Engineer: How does a small helical binder grip a surface where charged side chains, which favor water, lie among greasy ones and exposed loop backbone? The target is small ribosomal subunit protein uS8 from Thermus thermophilus.

Its sequence is: MLTDPIADMLTRIRNATRVYKESTDVPASRFKEEILRILAREGFIKGYERVDVDGKPYLRVYLKYGPRRQGPDPRPEQVIHHIRRISKPGRRVYVGVKEIPRVRRGLGIAILSTSKGVLTDREARKLGVGGELICEVW

The starting minibinder, of 86 residues, is: GPYRQFDPEDRELIRSQLRFLLADEDSPVWPYRRRLLRLLVNGDPSEAGAAAAEAQAEEEVEDEEAARADLRRLLEQAEEEEAEEQ

Modelled complex:
Amino acid sequence: MLTDPIADMLTRIRNATRVYKESTDVPASRFKEEILRILAREGFIKGYERVDVDGKPYLRVYLKYGPRRQGPDPRPEQVIHHIRRISKPGRRVYVGVKEIPRVRRGLGIAILSTSKGVLTDREARKLGVGGELICEVW
Amino acid sequence: GPYRQFDPEDRELIRSQLRFLLADEDSPVWPYRRRLLRLLVNGDPSEAGAAAAEAQAEEEVEDEEAARADLRRLLEQAEEEEAEEQ
């Protein structure tokens, strides 16, 4: 039993990128799918697809990397430098529109669950809504 | 310039994103990011400056070809400023 399925997904993504996997699978949910759509749109992952693994629905997340580094380490640059769960079961974090953080001067994003859907910090500010602060990425 | 007023971690992230945008020349999803990076590199690094850059990047319209050339110039400028800090 997972007490925080969202934290599990974010950890699987983080771990998979650090070892340069092409993809990673997570158990499917609508909320996870909404988060992945934002990550893809914002350029942090290539995309995702729904797959069936042993008869169970999963989301296959296709990971994204930057250009090859110059110097002795030839591996590609990471695109996701940081991905962190903020609001957690048992310690929820809610913000009003004026309290929505700007992540790394706007170089990163925060993802919020709001009355108008799952949104980035920029979208939530533009629409004038606050919500639950789900995670940040940069 | 204003780029040097960012702390080292933010400067590295700016360069990383510039390199990524230049390498992904067929990506249609980054026009906002492209404009934001230009505005941040040339603007006030304060919270008020970041808010202004976000607002301006949202409303701007750019020619795609000119924007790509500008990205290359921004990365070259950032790399030059890093070399000067040695």

Analyst: Each polar contact has to repay the cost of displacing water, and each nonpolar one has to fit. All structures and outcomes here are computed estimates, with nothing measured.

Engineer: The first design makes the binder replacements W30F, E47D, A50I and Q56R. E47 pairs with target R102 and A50 rests against target R105; the others have no lasting contact.

Analyst: Predicted affinity increases slightly, making this the best design so far. D47 keeps the salt bridge, and I50 lies against target R102. Isoleucine may cover more of an arginine's hydrocarbon stem, though no replacement is isolated.

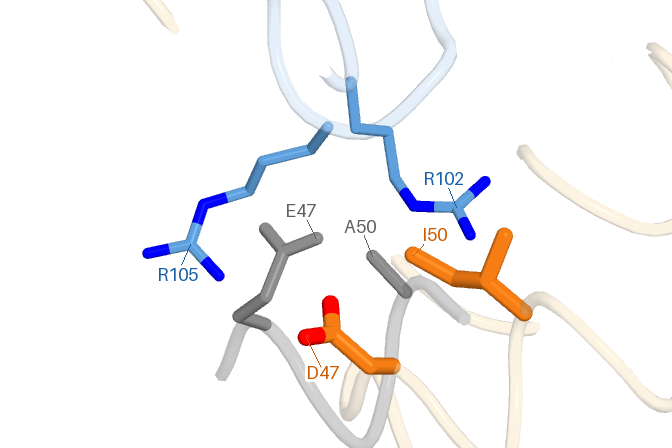
A50I and E47D beside target R102 and R105, with old side chains gray, new ones orange and target residues blue. In every panel, a dashed line is a polar contact in that particular model; the text follows the consensus of the predictions, so the two can differ.

Engineer: Building on that, what about Q17F, V29A, R33Q and E58G? Q17 and R33 hydrogen-bond to target backbone at L107, R33 also at G106. E58 pairs with target K126, and V29 is free.

Analyst: They are expected to hurt and are dropped. F17 and Q33 still touch target L107, but those hydrogen bonds and the salt bridge vanish, plausibly explaining the loss.

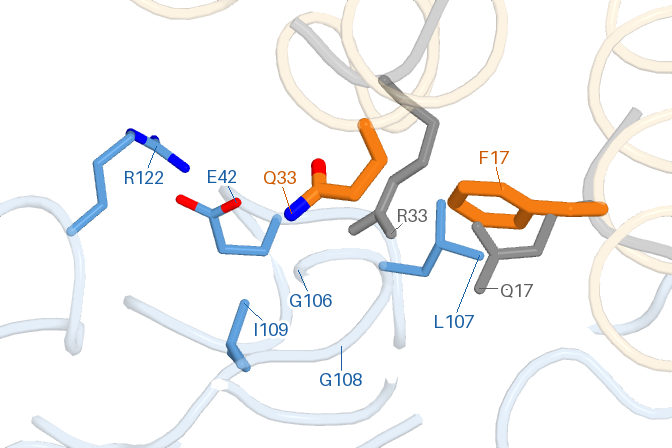
R33Q and Q17F around target G106 and L107.

Engineer: And P28Y, V29Y, R33I and D47W? P28 and V29 make no regular contact, R33 holds that same backbone, and D47 pairs with target R102.

Analyst: This comes out far behind in the prediction. The binder cannot be placed reliably, so contacts offer no explanation.

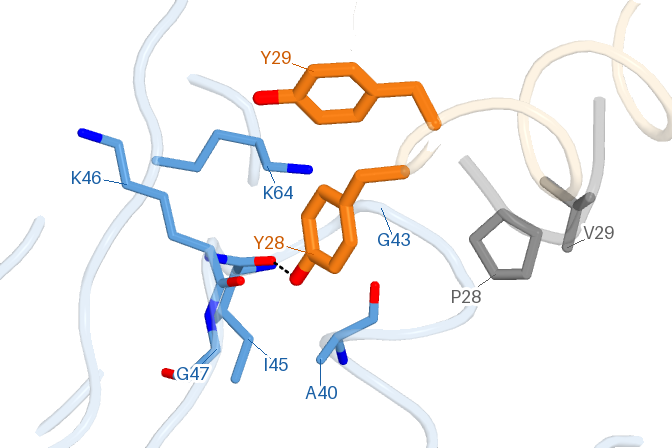
P28Y and V29Y near target G43 and K64, with the old binder overlaid on the new pose.

Engineer: Take L13Y, R19Y, V29R and R33W. Besides revisiting 29 and 33, this changes R19, paired with target E77, and L13, nestled among target H81, R104, L107 and W138.

Analyst: Predicted affinity decreases sharply, leaving no trustworthy arrangement. Tyrosine might crowd the leucine's niche, but any of the replacements could contribute.

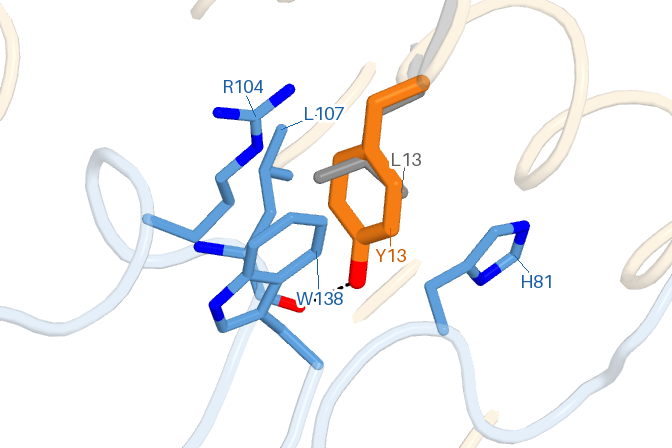
L13Y among target H81, R104, L107 and W138.

Engineer: What of F6S, F20K, P28D and L40F? F6 touches target R105, F20 target K64 and V79, and L40 target L107. P28 has no partner.

Analyst: The set is predicted to be very harmful, and its placement is uncertain. Lysine near target K64 could trade nonpolar contact for repulsion, but that is conjecture.

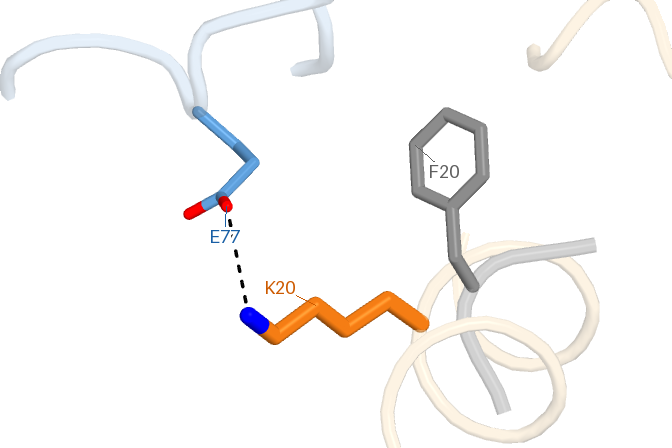
F20K and target E77, with the old binder overlaid on the new pose.

Engineer: Suppose we make R19I and L40W. R19, in the first helix, pairs with target E77; L40, in the second, meets target L107.

Analyst: That is predicted to impair binding. I19 touches target P67, and W40 spans target R105 and L107. Binder R15 takes over the salt bridge, but S16 loses its hydrogen bond to target E77 and L13 leaves target H81, suggesting a less well seated first helix.

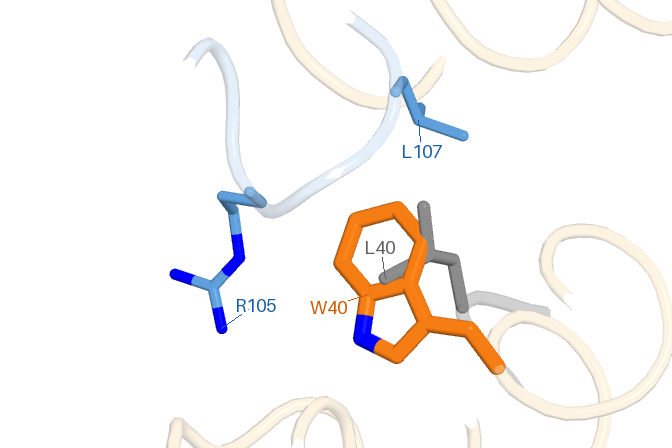
L40W beside target R105 and L107.

Engineer: How about F6L and R34Y? F6 leans on target R105 from a loop, while R34 has no stable contact.

Analyst: The pair is expected to help, and both carry forward. L6 still meets target R105, which I50 now reaches too, although R33 loses its backbone hydrogen bonds. Y34 has no partner. Leucine may fit better, or removing a positive charge may suit this arginine-rich site.

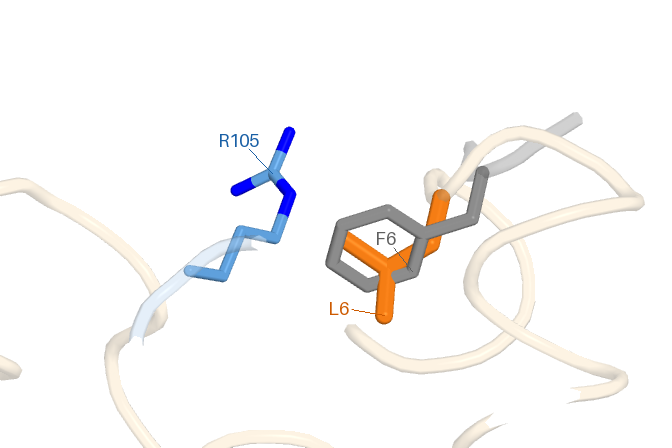
F6L beside target R105.

Engineer: Then L37N and E54W? L37 grazes target L107. E54, in the third helix, bridges target R102 and R125 and lies against target R122, near target D121.

Analyst: Predicted affinity decreases greatly. N37 remains marginal, while W54 contacts target R102, G106 and R122. Its bulk probably cannot compensate for the lost salt bridges, and asparagine may also weaken the second helix.

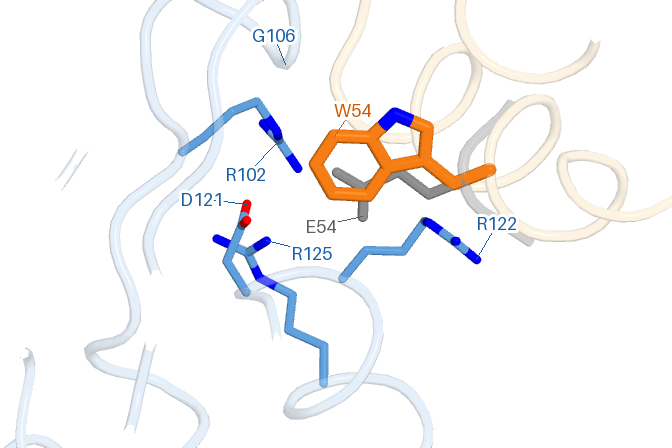
E54W among target R102, R122 and R125.

Engineer: Consider Q17F and F20V in the first helix. Q17 hydrogen-bonds to the backbone of target L107, and F20 covers target K64, G66 and V79.

Analyst: This comes out ahead in the prediction and becomes the best design so far. F17 rests on target L107, V20 meets target E77 and V79, and S16 regains its bond to target E77. The smaller valine may let the helix settle. Q17F also appeared in a losing design, so the ring alone guarantees nothing.

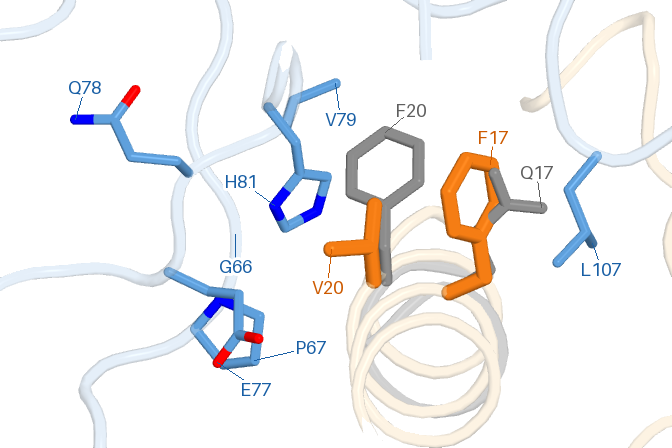
F20V and Q17F near target E77, V79 and L107.

Engineer: From there, what do D7E, V29A, Y32F and R33Q do? D7 is free, V29 now touches target E42, and R33 bonds to that residue's backbone. Y32 contacts target R122 and bonds to the backbone of target G106.

Analyst: They are predicted to be harmless, without a gain worth keeping. A29 and F32 retain their packing, while the hydrogen bonds from 32 and 33 disappear. Those bonds may add little, or a renewed salt bridge from D47 to target R102 may compensate.

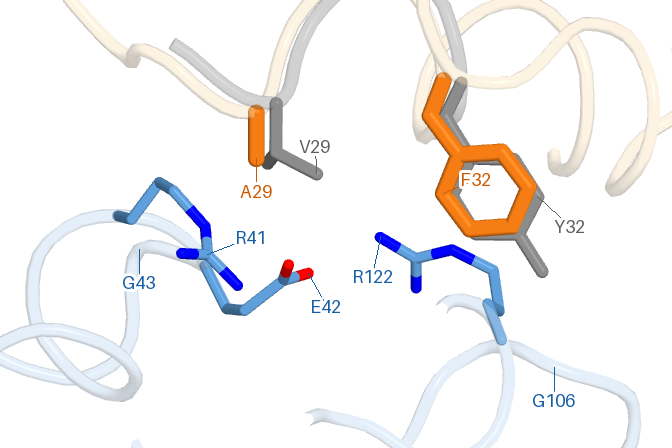
V29A and Y32F near target E42, G106 and R122.

Engineer: And L6Y, V29N, Y32W and I50L? On the target, L6 touches R105, V29 E42, Y32 G106 and R122, and I50 R102 and R105.

Analyst: Predicted affinity is about level, so nothing is adopted. Y6, W32 and L50 stay against target R105, R122 and R102 respectively, and N29 hydrogen-bonds to target E42. These positions seem to accept several shapes.

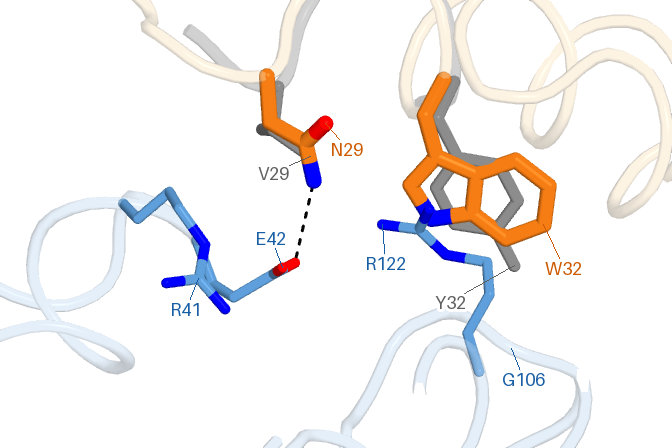
V29N and Y32W near target E42 and R122.

Engineer: What happens with E9Q and E54Q? E9 skims target R104 and W138; E54 pairs with target R102 and R125.

Analyst: They are expected to hurt slightly. Q9 stays peripheral, and Q54 hydrogen-bonds to target R125 but forms no salt bridges. Losing negative charge beside arginines is the likely cost.

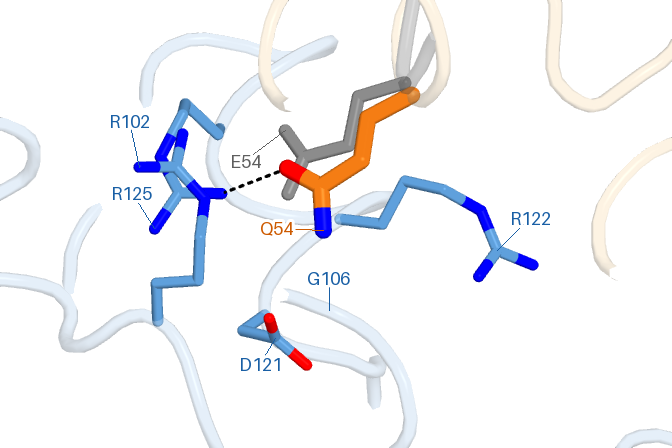
E54Q among target R102, R122 and R125.

Engineer: Now S16N, R19T, L40W and E54D. S16 bonds to target E77 and H81, R19 pairs with target E77, L40 touches target R105 and L107, and E54 holds its arginines.

Analyst: The design falls behind in the prediction. D54 keeps the salt bridges, and N16 and W40 add bonds to target backbone, but T19 leaves target E77 for P67. Both designs combining L40W with loss of R19 fare worse, so either could be responsible.

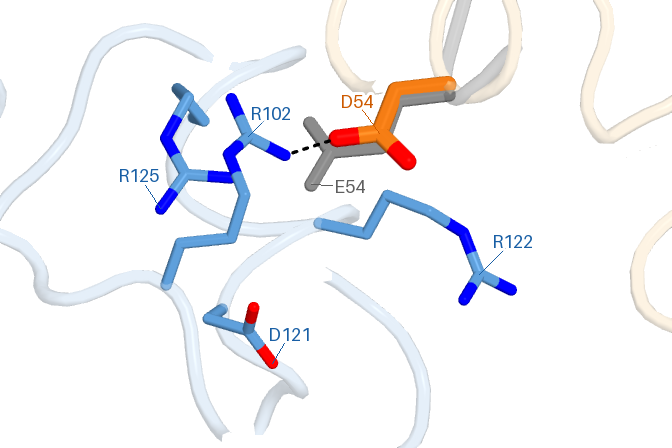
E54D among target R102, R122 and R125.

Engineer: What about D10G, L13S, S16Y and V29R? D10 pairs with target R104 and R105, L13 fills its niche, S16 bonds to target E77 and H81, and V29 meets target E42.

Analyst: These are predicted to impair binding severely. Y16 finds target backbone, and R29 pairs with target E42 and E123, though close to target arginines. G10 loses its salt bridges and S13 hardly reaches the niche, losses that probably outweigh the additions.

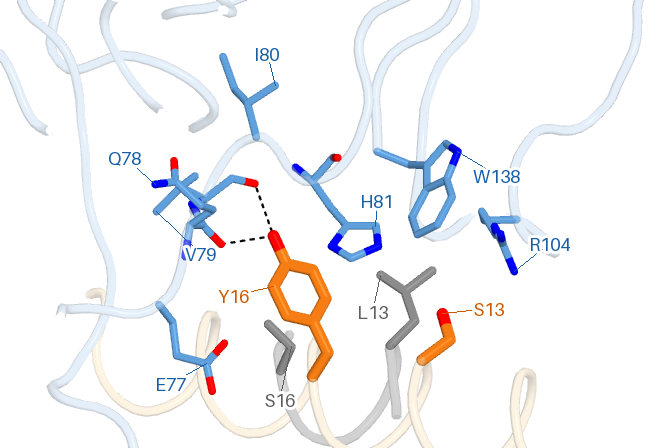
S16Y and L13S near target Q78, H81, R104 and W138.

Engineer: And just V29A and Y32F, where valine meets target E42 and tyrosine target G106 and R122?

Analyst: Predicted affinity barely changes, and the best design so far stands. Packing survives without the bond to target G106, again suggesting that the tyrosine hydroxyl is dispensable.

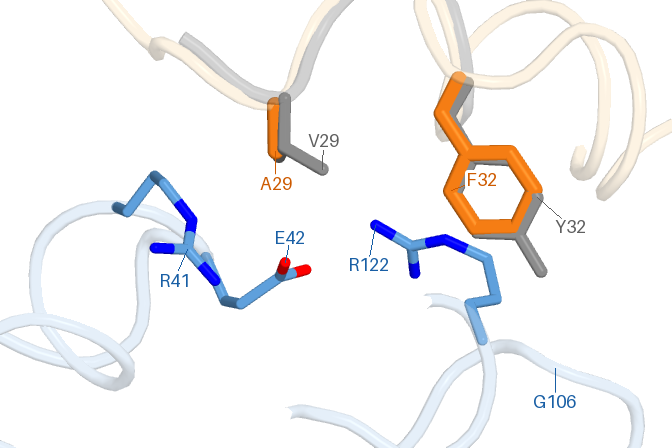
Y32F and V29A beside target E42, G106 and R122.

Engineer: What if Y32F, at those same contacts, comes with L39A? L39 has no persistent target partner.

Analyst: That is predicted to be neutral and is not kept. F32 stays on target R122 and A39 remains unengaged, so the leucine seems to contribute little.

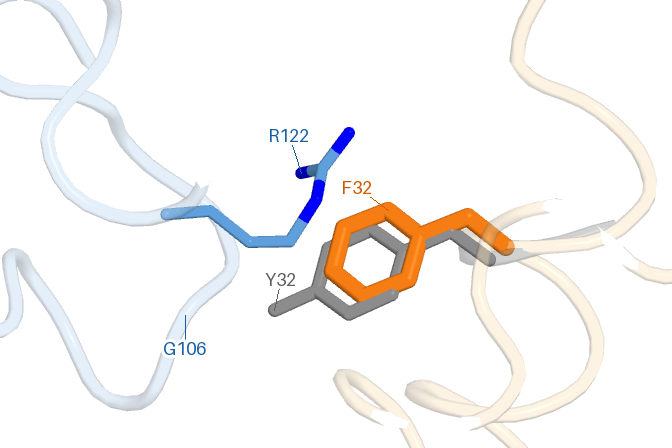
Y32F beside target G106 and R122.

Engineer: How do F17Q, V20N, D24E and I50L fare? On the target, F17 touches L107, V20 E77 and V79, D24 K64, and I50 R102 and R105.

Analyst: They come out about even in the prediction and are left aside. E24 keeps the salt bridge and L50 the packing. Q17 and N20 bond to the backbone of target L107 and Q78 respectively, so polar contacts can apparently substitute for nonpolar ones here.

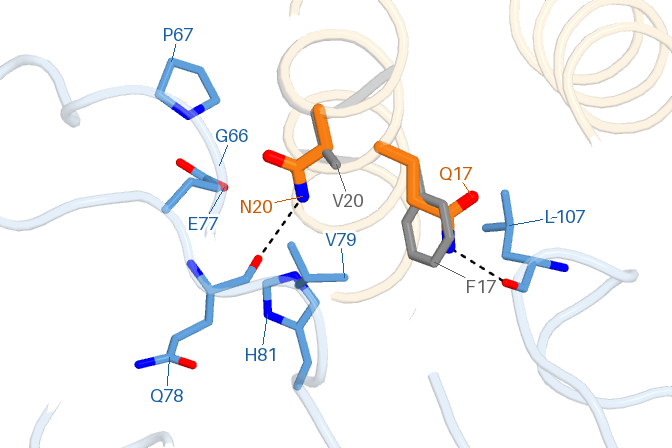
V20N and F17Q near target Q78, V79 and L107.

Engineer: Take L13Q, V20T, V29Y and Y32W. L13 occupies its niche, V20 meets target E77 and V79, V29 target E42, and Y32 target G106 and R122.

Analyst: The combination is predicted to be harmful. Q13 loses target R104 and T20 loses target E77, although Y29 bonds to target R41 and E123. A polar group in the leucine's niche is a plausible cause, since the other positions have tolerated changes.

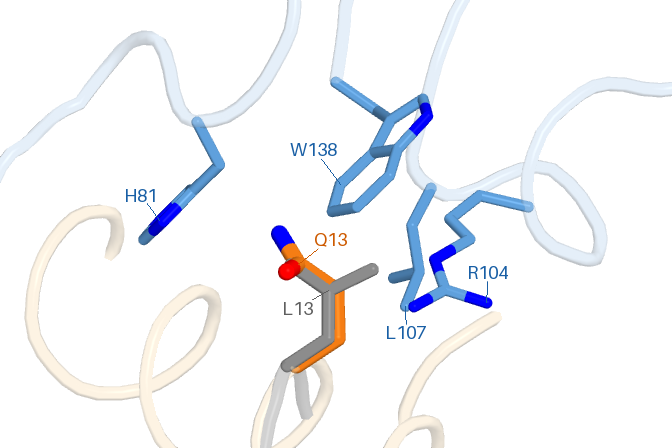
L13Q among target H81, R104, L107 and W138.

Engineer: And Y32F with I50V? Y32 meets target G106 and R122, while I50 lies against target R102 and R105.

Analyst: Predicted affinity decreases. F32 keeps target R122 and V50 keeps both its arginines, while P28 and V29 lose target R41 and E42. Because Y32F is tolerated elsewhere, suspicion falls on valine, which may cover the arginine stems less fully than isoleucine or leucine.

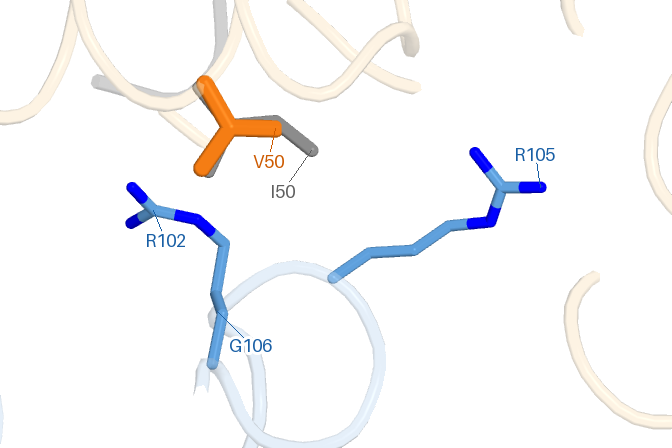
I50V beside target R102 and R105.

Engineer: Which design is best overall?

Analyst: The one carrying W30F, E47D, A50I and Q56R, then F6L and R34Y, then Q17F and F20V. It comes out far ahead of the start in the prediction, with a confidently modelled interface.

Its sequence is: GPYRQLDPEDRELIRSFLRVLLADEDSPVFPYRYRLLRLLVNGDPSDAGIAAAEARAEEEVEDEEAARADLRRLLEQAEEEEAEEQ

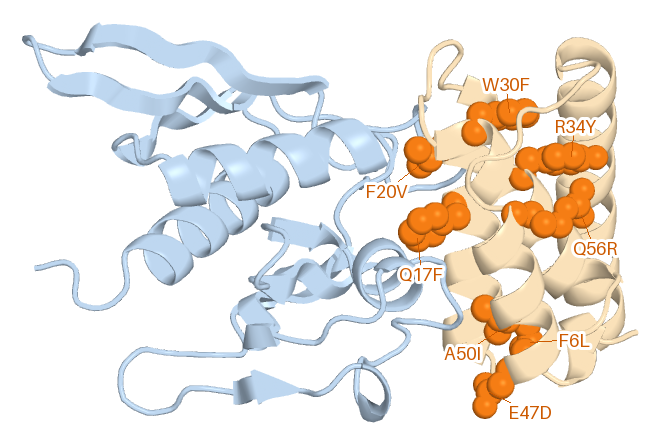
The final complex, with the target pale blue, the binder pale orange and side chains that differ from the start as orange spheres.

Engineer: So what does this target want from a binder?

Analyst: The predictions favor a nonpolar core contact flanked by complementary charges. Binder L13 sits among target H81, R104, L107 and W138, while F17, L36, L37 and L40 surround target L107. Leucine at 6 and isoleucine or leucine at 50 suit the target's arginine stems. Acids at binder 10, 24, 54 and 58 meet its positive charges, and S16 and R19 engage target E77.

There is apparent latitude at binder 17 and 20, as phenylalanine with valine or glutamine with asparagine, at 29 among smaller residues, and at 32 among aromatic rings. The predictions disfavor designs that replace L13 or R19, enlarge L40, trim I50 to valine or put tryptophan at 54. These replacements come in groups, so each preference is an inference, but new hydrogen bonds repeatedly fail to rescue designs that give up established packing or salt bridges.